# Substitutions in a minibinder against Mediator subunit 21

## The starting design

The starting design was a 68-residue minibinder whose three helices lay against a largely helical surface of Mediator of RNA polymerase II transcription subunit 21, from Mucoromycotina.

Target sequence: MDRLTQLQDAIDAMARMFTNSIYYVHEKSGMAELNPEIPVTQPKVQADEPQIFQDNVRELVSDLVKKAKEIDALIELLPGIQQTEEQQMELLKSLEDENQQANREYQEAVKEMEQVKEQINRSLRAIADDTQQSSLK

Starting binder sequence: SLVALIRSQMPPEPSPVDRAVLATLARMDRIIASGGLLPVDYDEFERESPRAATDAIREAIRERRRRN

This is the structural model for those sequences.
């Protein structure tokens, strides 16, 4: 329901899928008989049949790719990630909401809208300038 | 190889999340080629795999914010 919670759940799922995928191929790969340069000194008790192994690996890979696409889509939907004026308007709305608790000081609302918009532009420039410690005062 | 197959299905500039998937696939390719005999430090592996996913996603979020 909440986009941020969905993203955290997807991150956790992907991390488990990475771990499970590595564990699976490590435990279930065929023995070194397919690679005669490696001596067979440890029998591999739990290796899967080659066709089953290939099918399971395909499923793991397919699931990883699908999860990555889900995560990229969730990132696109995060507030403040929109590329255009929509992102700026959404940030301004968030700052307006903070200032609504200061509605008791209401006579500066128009000025705050202009200052917030300008502060956002300054913050974007400050991020670009932070390597030189630009002064904005 | 798994990397080659999946890389061909991704856009020319893969996202940080796609790159984390490709890195995992590369590790799977190496393990498969060894028949599962490649040594694995399970304690380090359990820490690294979840951290790699988290770091890739945080970097993807940072990239989106910088495009603003």
């Amino acid at each position: 329901m909440d986009r941020l919670t969905q993203l955290q759940d997807a991150i956790d799922a992907m991390a488990r899928m990475f771990t499970n995928s590595i564990y699976y191929v490590h435990e279930k790969s065929g023995m070194a008989e397919l690679n005669p340069e490696i001596p067979v000194t440890q029998p591999k008790v739990q290796a899967d049949e080659p066709q089953i192994f290939q099918d399971n690996v395909r499923e793991l890979v397919s699931d990883l790719v699908k999860k990555a696409k889900e995560i990229d889509a969730l990132i696109e939907l995060l507030p403040g990630i929109q590329q255009t004026e929509e992102q700026q308007m959404e940030l301004l709305k968030s700052l307006e909401d903070e200032n609504q608790q200061a509605n008791r000081e209401y006579q500066e609302a128009v000025k705050e809208m202009e200052q917030v918009k300008e502060q956002i532009n300054r913050s974007l420039r400050a991020i670009a300038d932070d390597t030189q410690q630009s002064s904005l005062k | 190889s798994l990397v080659a197959l999946i890389r061909s299905q991704m856009p020319p500039e893969p996202s940080p999340v796609d790159r984390a998937v490709l890195a995992t696939l590369a590790r799977m390719d190496r393990i498969i080629a060894s028949g599962g005999l490649l040594p694995v430090d399970y304690d380090e592996f359990e820490r690294e795999s979840p951290r790699a996913a988290t770091d890739a996603i945080r970097e993807a979020i940072r990239e989106r914010r910088r495009r603003n």

Binder helix 1 rested on target V61 and V65, while helix 2 followed a hydrophobic strip that included target M14, F18, I22 and V25. Helix 3 ran from Y42, hydrogen-bonded to target H26 and E27, to R64, which formed a salt bridge with target E76. All structures and outcomes were computed rather than measured, with each effect drawn from a comparison of predicted interfaces. Each design was built on and compared with the best one so far, termed the template.

## R67E

The R67E variant was predicted to bind the target better than the starting design, and became the template. Neither arginine nor glutamate at the end of helix 3 touched the target steadily, so the contacts did not explain the gain.

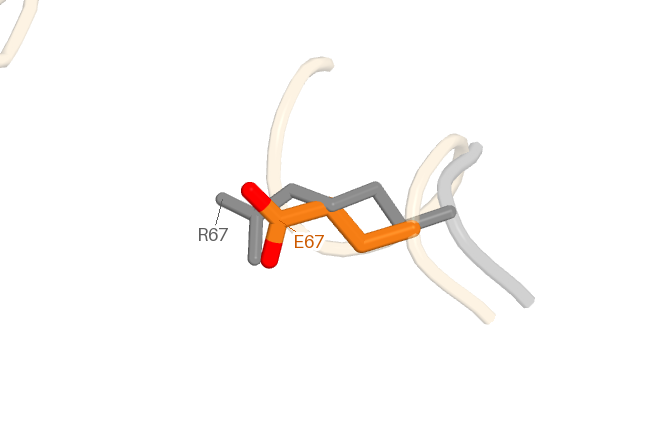
R67E, with the old binder laid onto the new pose, the old side chain gray and the new one orange; target residues, blue in close-ups, were too distant to draw. Throughout, dashed lines are the polar contacts of just the one model drawn; the text follows the consensus of the predictions, so the two can differ.

## E46R

When E46R was made, predicted binding went down. The glutamate in helix 3 had rested against target T19, whereas arginine only grazed it. The longer, positive side chain may have suited this site less well.

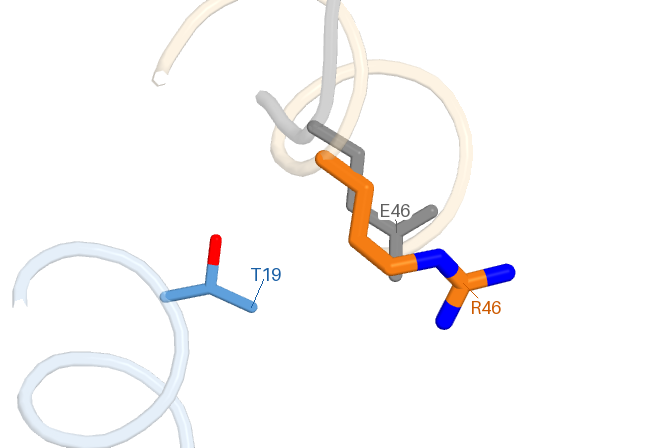
E46R beside target T19.

## I32L/V40I

After I32L/V40I, the modelled affinity was lower. Position 32 in helix 2 still met target V25 and F53, but loop position 40 lost target I22 while keeping H26. The binder shifted, gaining other contacts with target I22 and losing some with I71, M31 and F18. Both substitutions preserved hydrophobicity, suggesting that shape mattered at one or both sites.

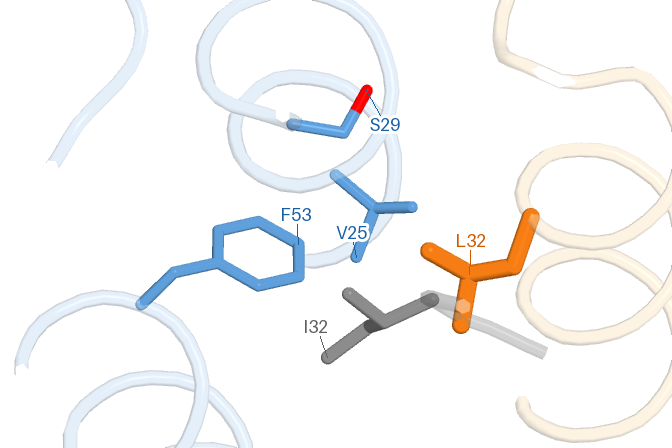
I32L among target V25, S29 and F53.

## E46N

Predicted affinity after E46N stood below that of the template. The shorter, neutral asparagine only brushed target T19, Y106 and Q107. Binder L37 and Y42 also lost their packing against target M31 and H26, respectively, so the cost may have arisen partly elsewhere.

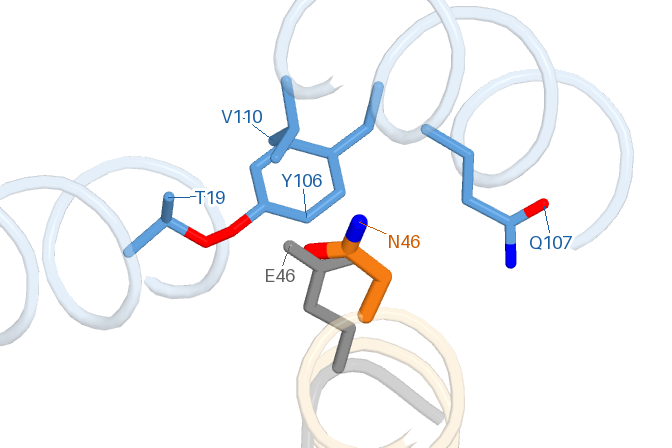
E46N with target T19, Y106, Q107 and V110.

## S34F/L38T/I61Y

The S34F/L38T/I61Y variant was predicted to bind far worse. Positions 34, in helix 2, and 38, in the following loop, gave up only marginal contacts. In helix 3, I61 had lain against target I75 and L78, but tyrosine met target L92 in a shifted pose. The ring may have fitted that aliphatic patch poorly, although its effect was not isolated.

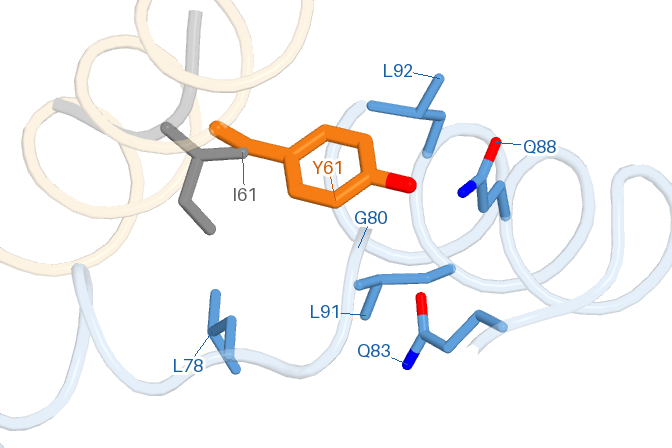
I61Y with target L78, Q88, L91 and L92 among the residues drawn, the old binder laid onto the new pose.

## F45Y/I57A

With F45Y/I57A in helix 3, computed binding went up, and both substitutions were carried forward. Tyrosine retained the phenylalanine's contacts with target F18, T19 and I22. Alanine kept target I11 but gave up I71 and I75, while binder A53 gained target A15. A smaller residue at 57 may have let the helix settle differently, but neither substitution could be credited alone.

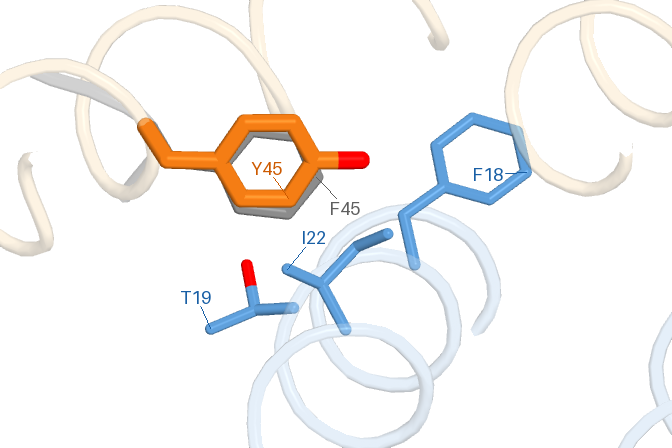
F45Y against target F18, T19 and I22.

## I6A/T24I/Y45V

After I6A/T24I/Y45V, the predicted affinity was higher, and this design became the template. In helix 1, alanine largely withdrew from target V61 and V65, while binder L5 gained target R58 and V61, and binder Q9 gained target V65. In helix 2, isoleucine lost target I22 but offered target F18 a wholly nonpolar partner. Valine at 45 exchanged target F18 for Y23, keeping T19 and I22. The gain plausibly reflected this joint rearrangement of hydrophobic packing.

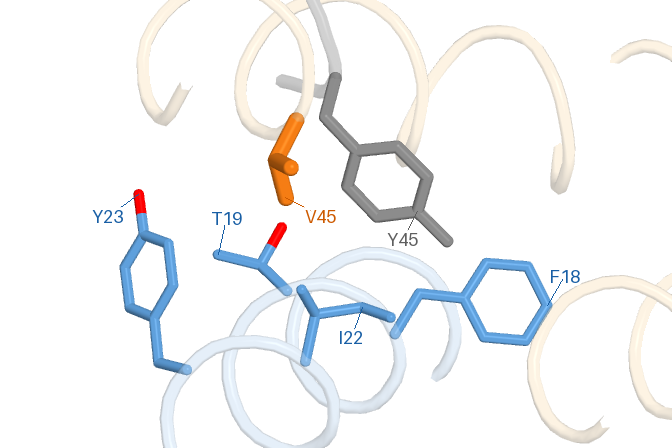
Y45V with target F18, T19, I22 and Y23.

## I24T/L25A/L37R

Modelled affinity after I24T/L25A/L37R stood about level with that of the template, which was retained. Threonine still met target F18, alanine in helix 2 lost target V61, and loop position 37 had no steady contact in either form. Binder V21 also left target F18. New contacts from binder Q9 to target S62 and binder M28 to target L60 may have compensated.

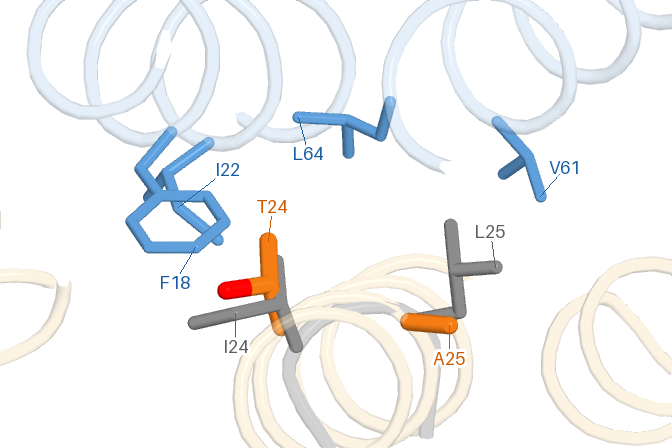
I24T and L25A with target F18, I22, V61 and L64.

## L25V

The L25V variant was predicted to bind about equally well and was not adopted. Valine preserved the contact with target V61, and binder Q9 and M28 again reached target S62 and L60. The full length of leucine appeared unnecessary here.

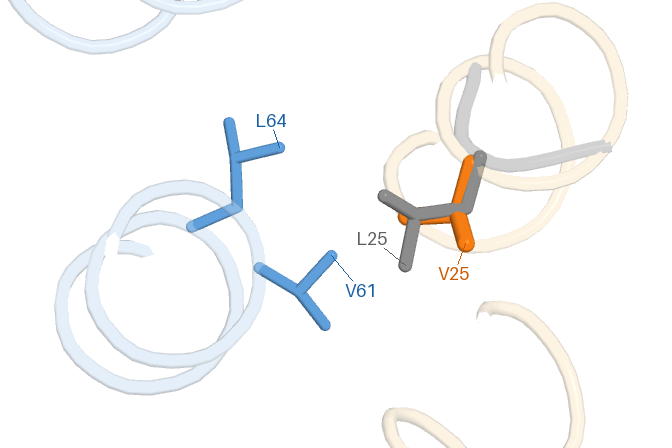
L25V beside target V61 and L64.

## R27Q/A57E

On introducing R27Q/A57E, predicted binding fell steeply. Position 27 in helix 2 left target I22 and only skimmed N99 and N103, while position 57 lost target I11. The pose moved, and binder V17, Y42 and V45 each lost a contact. Placing a carboxylate against a hydrophobic patch was a likely cause, though R27Q may have contributed.

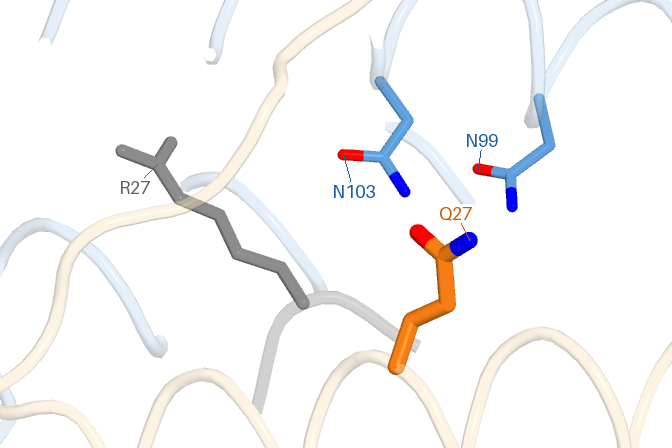
R27Q near target N99 and N103, with the old binder laid onto the new pose.

## L2E/A60R/R65M

After L2E/A60R/R65M, the expected affinity was about the same, leaving the template unchanged. Glutamate in helix 1 kept the leucine's contacts with target V57 and V61. In helix 3, R60 turned a marginal contact into packing against target I75 and a salt bridge with target E76, and position 65 moved from target I81 to Q88. Binder E67 now lay near target E76, and their repulsion may have offset the new bridge.

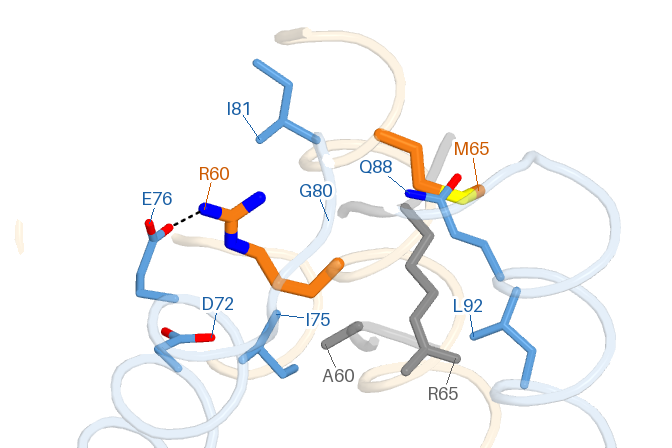
R65M and A60R with target residues including I75, E76, I81 and Q88.

## A6S/L38S/R64H

Computed affinity after A6S/L38S/R64H stood roughly level with the template's, and the substitutions were not kept. Position 6 remained peripheral, while position 38 gained a backbone hydrogen bond to target H26. Histidine lost the salt bridge to target E76 and the contact with I81, lying instead against target I75, E76 and P79. A new bridge between binder R58 and target E96 may have balanced the loss.

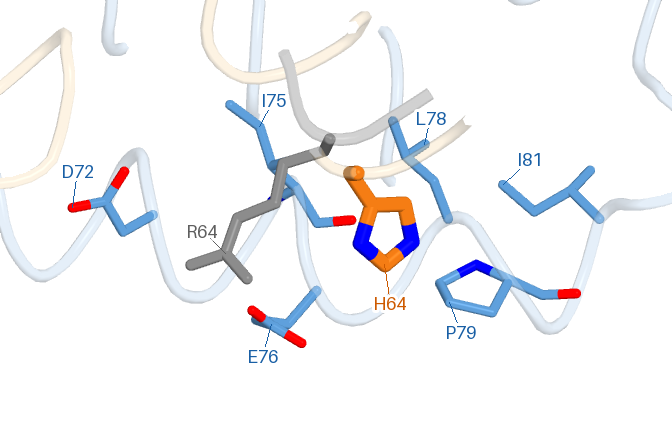
R64H with target residues including I75, E76, P79 and I81.

## S15N/L25Y

The S15N/L25Y variant was predicted to bind much more weakly. Loop position 15 kept its hydrogen bond to target D72. Tyrosine retained target V61, added L64 and hydrogen-bonded to the target backbone at L60 and V61, but binder V17 lost target I71 and D72. Since smaller residues at 25 had been tolerated, the ring's bulk was a plausible cause, although S15N could not be excluded.

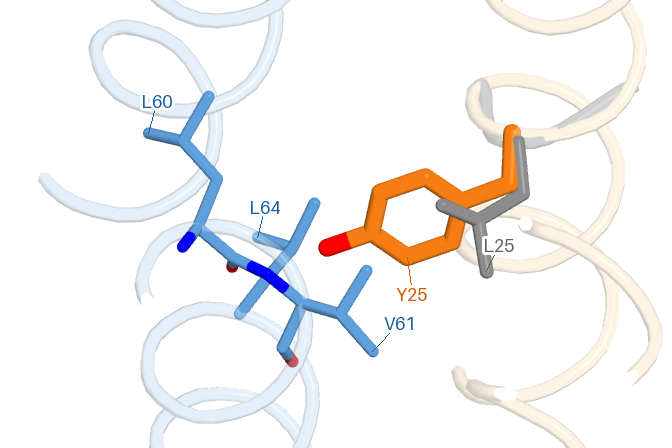
L25Y against target L60, V61 and L64.

## L25V/I31V

When L25V/I31V shortened two side chains in helix 2, predicted binding stayed about where it was, and the template stood. Binder V25 kept target V61, while binder V31 held target V25 and H26 but lost I22. The contacts with target S62 and L60 seen for L25V alone returned, and the additional trimming appeared to cost little.

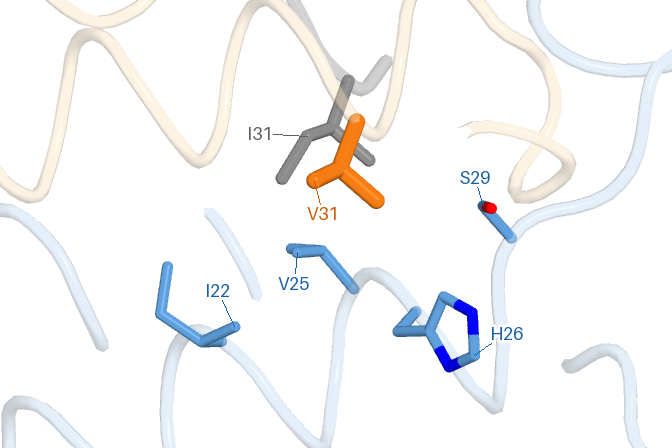
I31V with target I22, V25, H26 and S29.

## A53M/R64Y/R65L

After A53M/R64Y/R65L in helix 3, the modelled affinity was lower. Methionine reached beyond target A15 to M14 and F18. Tyrosine replaced the salt bridge to target E76 with a hydrogen bond to its backbone, and leucine met target Q88 instead of I81. Binder V17, V45 and A52 each lost a contact, possibly through crowding at 53, though the three effects were not separated.

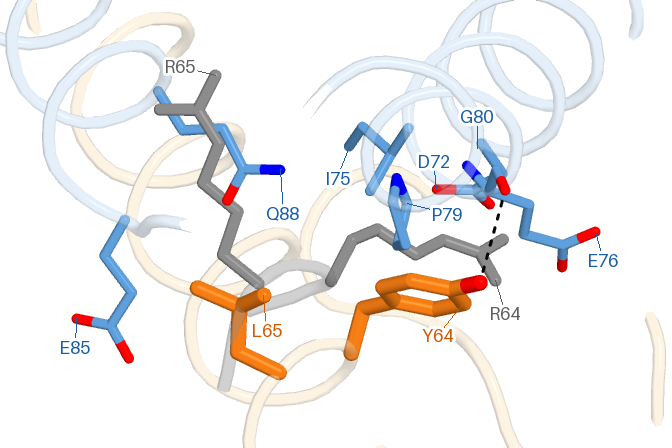
R64Y and R65L with target residues including I75, E76, P79 and Q88.

## E46G

Predicted affinity after E46G stood about level with that of the template, which was kept. Glycine lost the glutamate's hydrogen bond to target Y23 and scarcely reached T19, while helix 3 gained contacts with target M89, L92 and N99. Glutamate thus seemed dispensable in this template, so its removal alone might not explain the earlier results with arginine and asparagine.

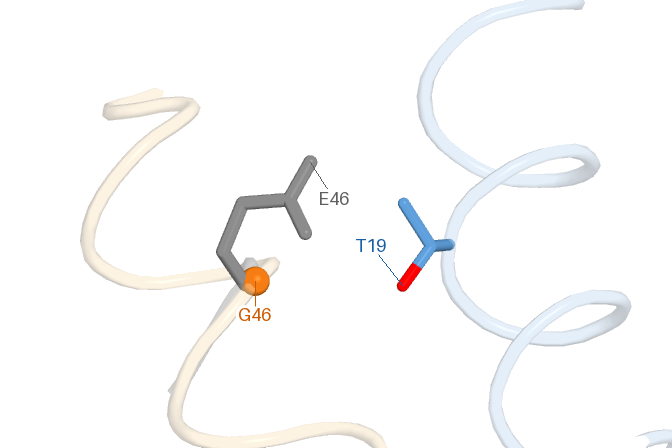
E46G near target T19, with the old binder laid onto the new pose.

## The final design and what the target favored

The best design overall was I6A/T24I/F45V/I57A/R67E, which was predicted to bind far better than the starting design.

Final binder sequence: SLVALARSQMPPEPSPVDRAVLAILARMDRIIASGGLLPVDYDEVERESPRAATDAAREAIRERRREN

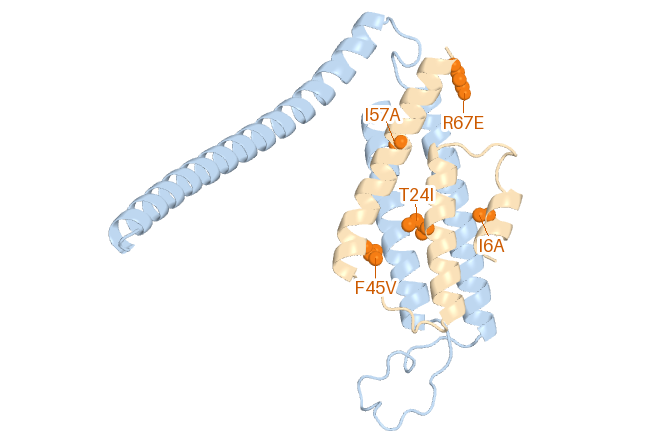
The final complex, with the target pale blue, the binder pale orange and side chains that differ from the start as orange spheres.

The predictions favored a hydrophobic face of small and medium side chains. Binder V17, V21, I24, M28, I31, I32 and V45 covered the target strip from M14 to H26, binder L2 and L5 met target V61, and binder I61 met target I75 and L78. Polar contacts joined binder S15 to target D72, binder Y42 to target H26 and E27, and binder R64 to target E76, although this last bridge appeared replaceable.

On the binder, the preferred combination had alanine at 6 and 57, branched aliphatic residues at 24 and 45, and glutamate at 67, while position 25 tolerated smaller nonpolar residues. The predictions disfavored arginine and asparagine at 46, as well as the combinations I32L/V40I and A53M/R64Y/R65L. The largest predicted losses came in designs with tyrosine at 25 or 61 or glutamate at 57. Each carried other substitutions, but together they argued against adding bulk or charge at these hydrophobic sites.